Side-chain swaps in an antibody Fv against a Flavobacterium specificity domain protein

The target was a type I restriction modification DNA specificity domain-containing protein from Flavobacterium.

Target sequence: MPNFIVKTHQKDTIYLGNQIFILNKGINSGKPQKEPFTNSYVIIFSSEEDAEMMYWLAYSLWQMRFWHQHLIGSVIPFIRIKCFQTEFDHKVTKMLSDFEQHKKDIHAIKELEQQKQHLETNIKLINELKKCILFRYCH

Starting Fv, numbered sequentially along each chain, with H: and L: marking heavy and light chain residues: VH: EVTLKESGPALVKPTQTLTLTCTFSGFSLSTSKPGVGWIRQPPGKALEWLANINSKDKKRYNPSLKNRLTISKDTSKNQVVLTMTNMDPVDTATYYCARKIYKFLMVWGQGTMVTVSS VL: DIQMTQSPSSLSASVGDRVTITCLASEDIDADNAWYQQKPGKAPKLLIYAAKFLLSGVPSRFSGSGSGTDYTLTISSLQPEDFATYYCQQDHKGLMTFGGGTKVEIK

All structures and binding effects described here were computed, and none was measured in an experiment.

The first mutant, H:Pro34Trp, was predicted to weaken binding relative to the starting Fv, which remained the reference (the best design so far). This CDR-H1 proline had rested against target Ile14. The tryptophan mutant could not be placed reliably, so a poor fit for the much larger ring was only an inference.

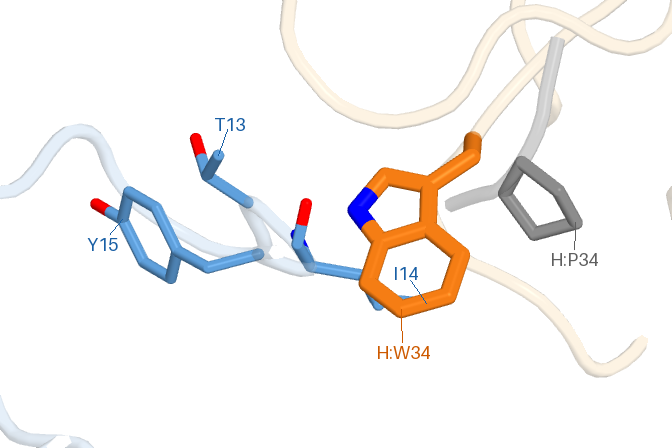
H:Pro34Trp laid onto the earlier pose near target Thr13, Ile14 and Tyr15, with the old side chain gray, the new one orange and target residues blue. In every panel, a dashed line is a polar contact in that particular model; the description keeps to bonds found in a majority of the models.

With L:Ala31Asn in CDR-L1, computed binding went up, and this mutant became the reference. Alanine had only grazed Ile5, on a target strand, whereas asparagine packed against it. The gain probably came from the extra reach, since the amide showed no hydrogen bond to the target.

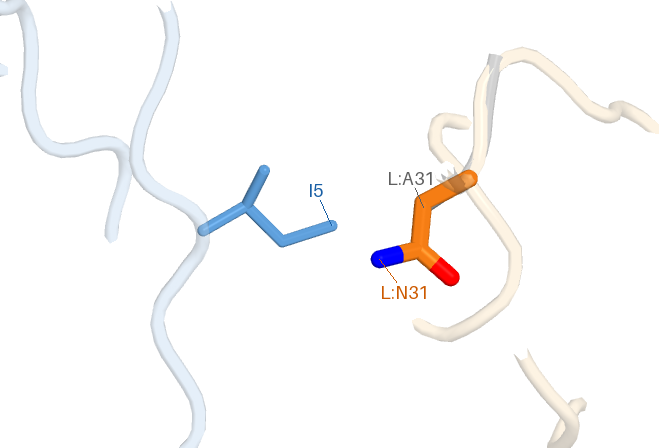
L:Ala31Asn beside target Ile5.

H:Met106Asp in CDR-H3 was expected to enhance affinity and was also carried forward. Both side chains lay against target Leu16, so that contact did not explain the preference for a shorter, charged residue. Elsewhere H:Ile101 picked up target Tyr15 while H:Ser32 let go of target Ile14, suggesting that the heavy chain loops had settled a little differently.

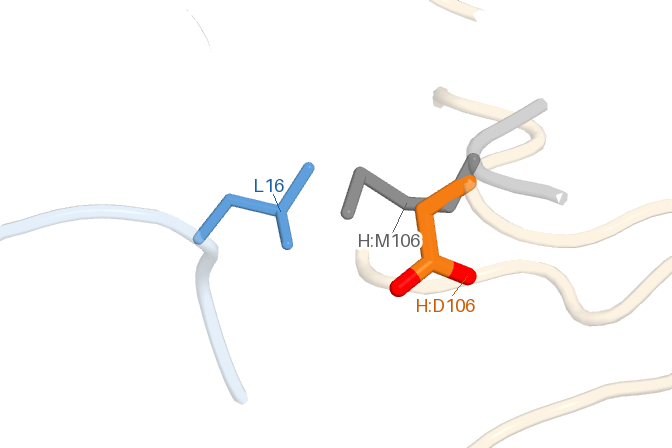
H:Met106Asp next to target Leu16.

H:Tyr102Leu, also in CDR-H3, gave a large predicted loss and was dropped. Tyrosine had packed against Thr13 and Tyr15 in a target loop, and the leucine mutant had no dependable pose. A branched aliphatic group may have been a poor substitute for the broad, flat ring.

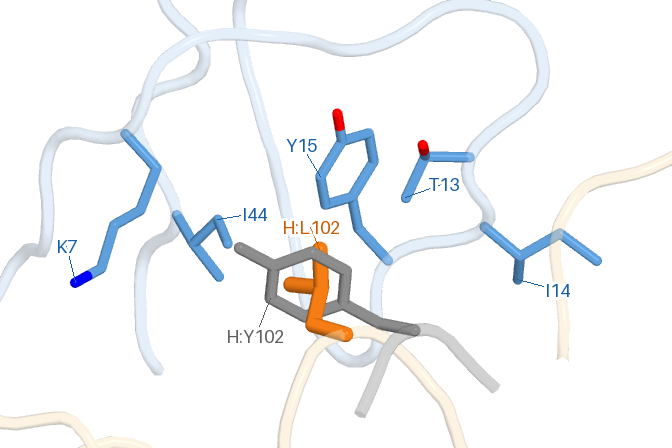
H:Tyr102Leu among target Lys7, Thr13, Ile14, Tyr15 and Ile44.

The framework swap L:Tyr49Asn sent computed binding sharply down, leaving the reference unchanged. Tyrosine had covered target Leu16 and Gly17 and hydrogen bonded to the Gly17 backbone. Asparagine reached only Leu16, and H:Lys33 also stopped packing against target Asp12. This mutant alone could not separate the value of the ring from that of the hydrogen bond.

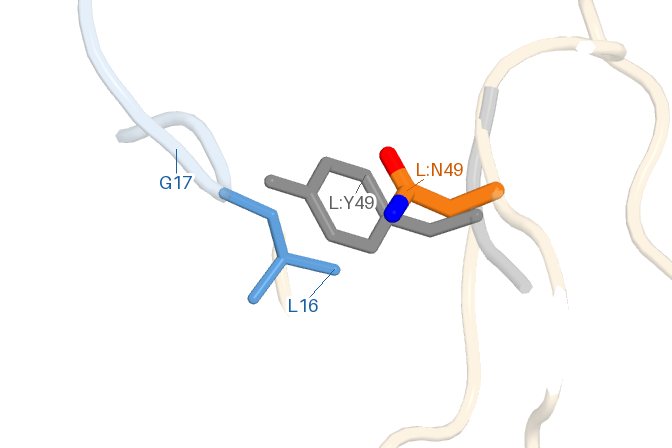
L:Tyr49Asn with target Leu16 and Gly17.

Together, H:Pro34Ala and H:Lys56Asn left predicted binding about the same, and neither was kept. Alanine made only marginal contact with target Ile14, and asparagine in CDR-H2 gave up the lysine's salt bridge to target Asp12. Those interactions may have been worth little, as is common for salt bridges exposed to water, but neither swap was tested alone.

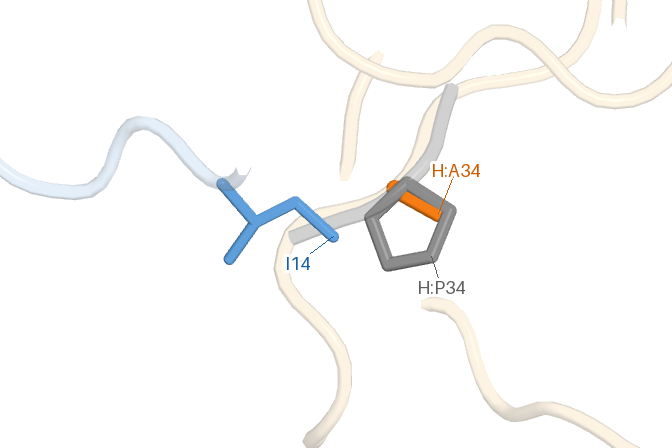
H:Pro34Ala beside target Ile14.

H:Tyr102Gly was expected to reduce affinity greatly, so tyrosine stayed. With no side chain, the position lost its packing on target Thr13 and Tyr15 and merely brushed Ile14. The effect spread to neighbors: H:Pro34 and H:Ile101 came off target Ile14, and H:Lys33 lost its packing on target Asp12. A hydrogen bond gained between L:Lys52 and the target Phe4 backbone evidently did not compensate. The missing ring and glycine's flexibility could both have loosened the fit.

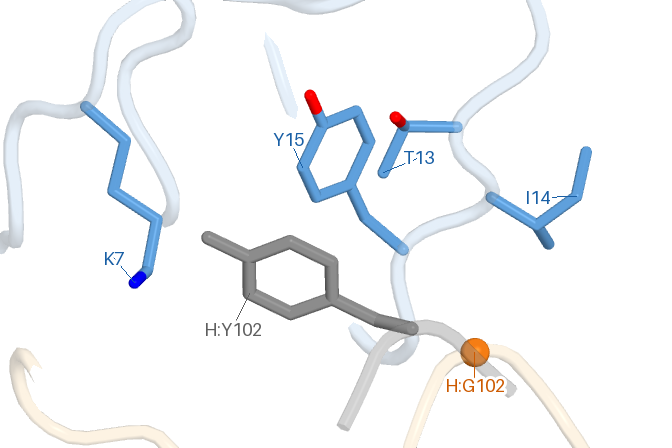
H:Tyr102Gly with target Lys7, Thr13, Ile14 and Tyr15.

Computed binding hardly moved with L:Phe53Met in CDR-L2, and the reference stood. Methionine touched the same target residues as phenylalanine: Asn3, Phe4, Ile5, Ile44, Phe45 and Ser46. This patch appeared to accept a flexible hydrophobic chain as readily as an aromatic ring.

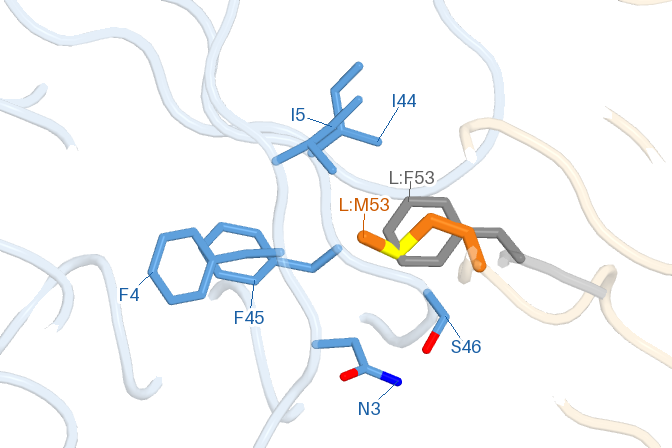
L:Phe53Met facing target Asn3 to Ile5 and Ile44 to Ser46.

A large predicted loss followed H:Tyr102Met, which was discarded. Methionine kept target Tyr15 but left Thr13 for Leu16 and Ile44. Although H:Ser32 regained target Ile14, H:Lys56 lost its salt bridge to target Asp12, H:Phe104 its packing on target Leu16, and L:Asp30 its backbone hydrogen bond to target Lys7. Taken with leucine and glycine, this suggested that the site depended on tyrosine's shape and that hydrophobicity alone was insufficient.

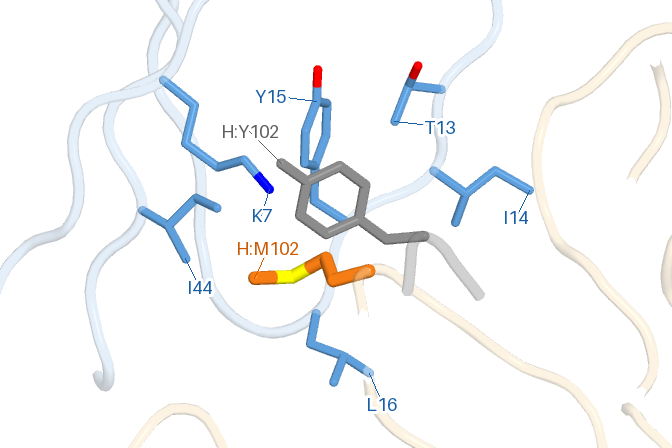
H:Tyr102Met among target Lys7, Thr13 to Leu16 and Ile44.

L:Asp30Ser in CDR-L1 was predicted to weaken binding and was not adopted. The backbone hydrogen bond to target Lys7 survived, but neutral serine could not maintain the salt bridge. The lost charge pairing was the likeliest cause.

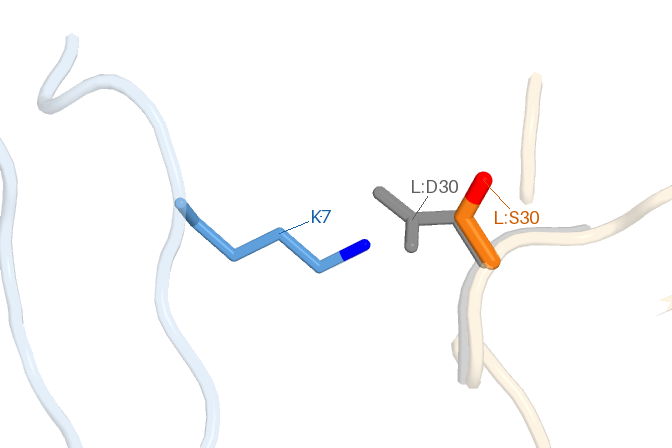
L:Asp30Ser next to target Lys7.

L:Tyr49Phe made no appreciable difference to expected affinity, and the reference kept its tyrosine. Phenylalanine still covered target Leu16 and Gly17, but had no hydroxyl to bond with the Gly17 backbone. Set against the large predicted loss with asparagine, this implied that ring packing mattered much more than the hydrogen bond.

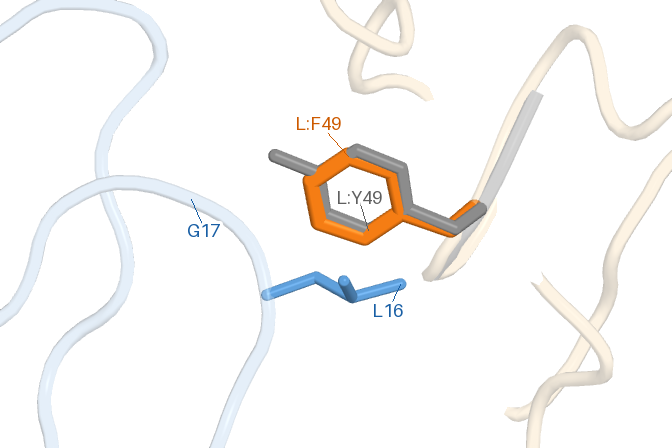
L:Tyr49Phe with target Leu16 and Gly17.

Combining H:Pro34Ile with L:Phe53Leu produced a predicted gain, and both swaps entered the reference. Isoleucine only skimmed target Ile14, while leucine retained target Asn3, Ile5 and Ile44 from phenylalanine's wider footprint. L:Tyr49 also stopped packing against target Gly17. These thinner contacts did not explain the gain, though new packing of H:Ser32 on target Ile14 and L:Ala50 on target Ile5 hinted at closer seating nearby. Neither swap could be credited separately.

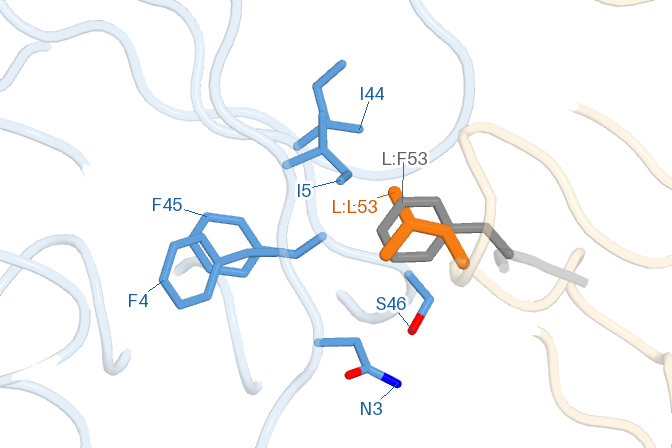
L:Phe53Leu facing target Asn3 to Ile5 and Ile44 to Ser46.

With H:Ser32Leu in CDR-H1, computed binding stayed roughly level, so serine was retained. Leucine held on to target Ile14 and added Asp12, and H:Ile34 now packed against Ile14 too. The added contact brought no evident benefit, perhaps because a nonpolar side chain is an indifferent partner for aspartate.

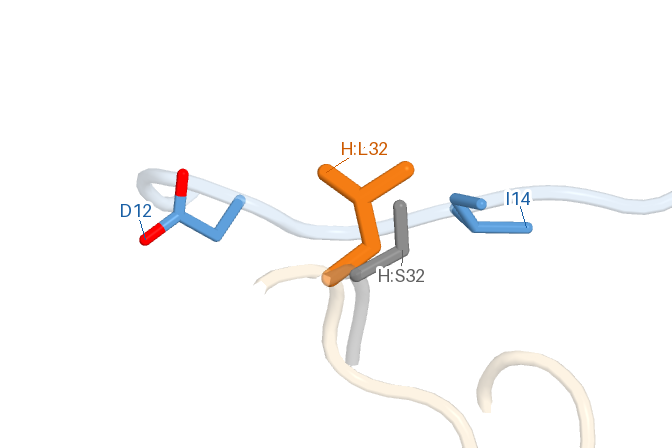
H:Ser32Leu beside target Asp12 and Ile14.

The double mutant H:Ile101Val with L:Leu53Asn was predicted to weaken binding severely and was set aside. The shorter valine in CDR-H3 kept target Ile14 and Leu16 but lost Tyr15. Asparagine made only glancing contact with the patch around target Ile5 and Ile44, while H:Ile34 gained packing on target Ile14. Either the trimmed side chain or the polar amide on a largely hydrophobic surface could have been responsible, or both.

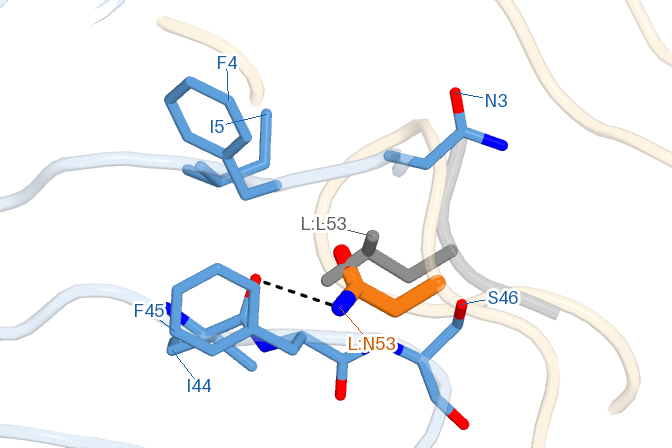
L:Leu53Asn facing target Asn3 to Ile5 and Ile44 to Ser46.

The best design overall carried H:Pro34Ile, H:Met106Asp, L:Ala31Asn and L:Phe53Leu. Its interface was modelled with confidence, and it was predicted to bind far better than the starting Fv.

Final sequence: VH: EVTLKESGPALVKPTQTLTLTCTFSGFSLSTSKIGVGWIRQPPGKALEWLANINSKDKKRYNPSLKNRLTISKDTSKNQVVLTMTNMDPVDTATYYCARKIYKFLDVWGQGTMVTVSS VL: DIQMTQSPSSLSASVGDRVTITCLASEDIDNDNAWYQQKPGKAPKLLIYAAKLLLSGVPSRFSGSGSGTDYTLTISSLQPEDFATYYCQQDHKGLMTFGGGTKVEIK

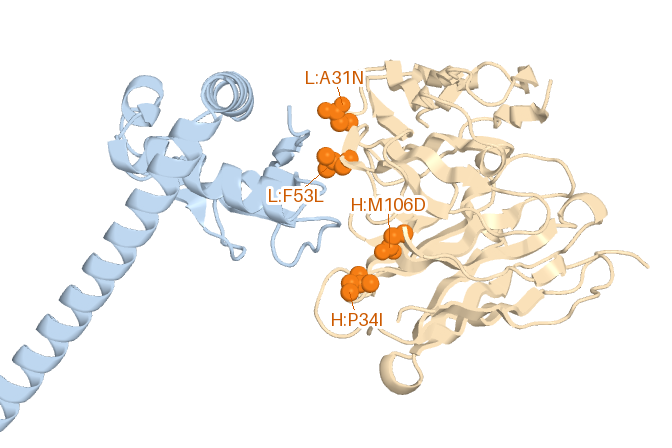
The final complex, with the target pale blue, the binder pale orange and the side chains that differ from the start as orange spheres.

Overall, the predictions favored aromatic and hydrophobic cover for the target loop from Lys11 to Gly17. That meant tyrosine at H:102 against Thr13 and Tyr15, and a ring, either tyrosine or phenylalanine, at L:49 against Leu16. H:Ile101 and H:Phe104 added packing and H:Lys33 bonded to the loop's backbone, though none was varied alone. Aspartate was preferred to methionine at H:106, for unclear reasons.

On the target's strands, the predictions favored negative charge at L:30, which paired with Lys7 alongside L:Asp32, and asparagine over alanine at L:31 against Ile5. Phenylalanine, methionine and leucine were all accommodated at L:53, over target Ile5 and Ile44. The changes they disfavored were leucine, methionine or glycine at H:102, asparagine at L:49, serine at L:30, tryptophan at H:34, and valine at H:101 combined with asparagine at L:53.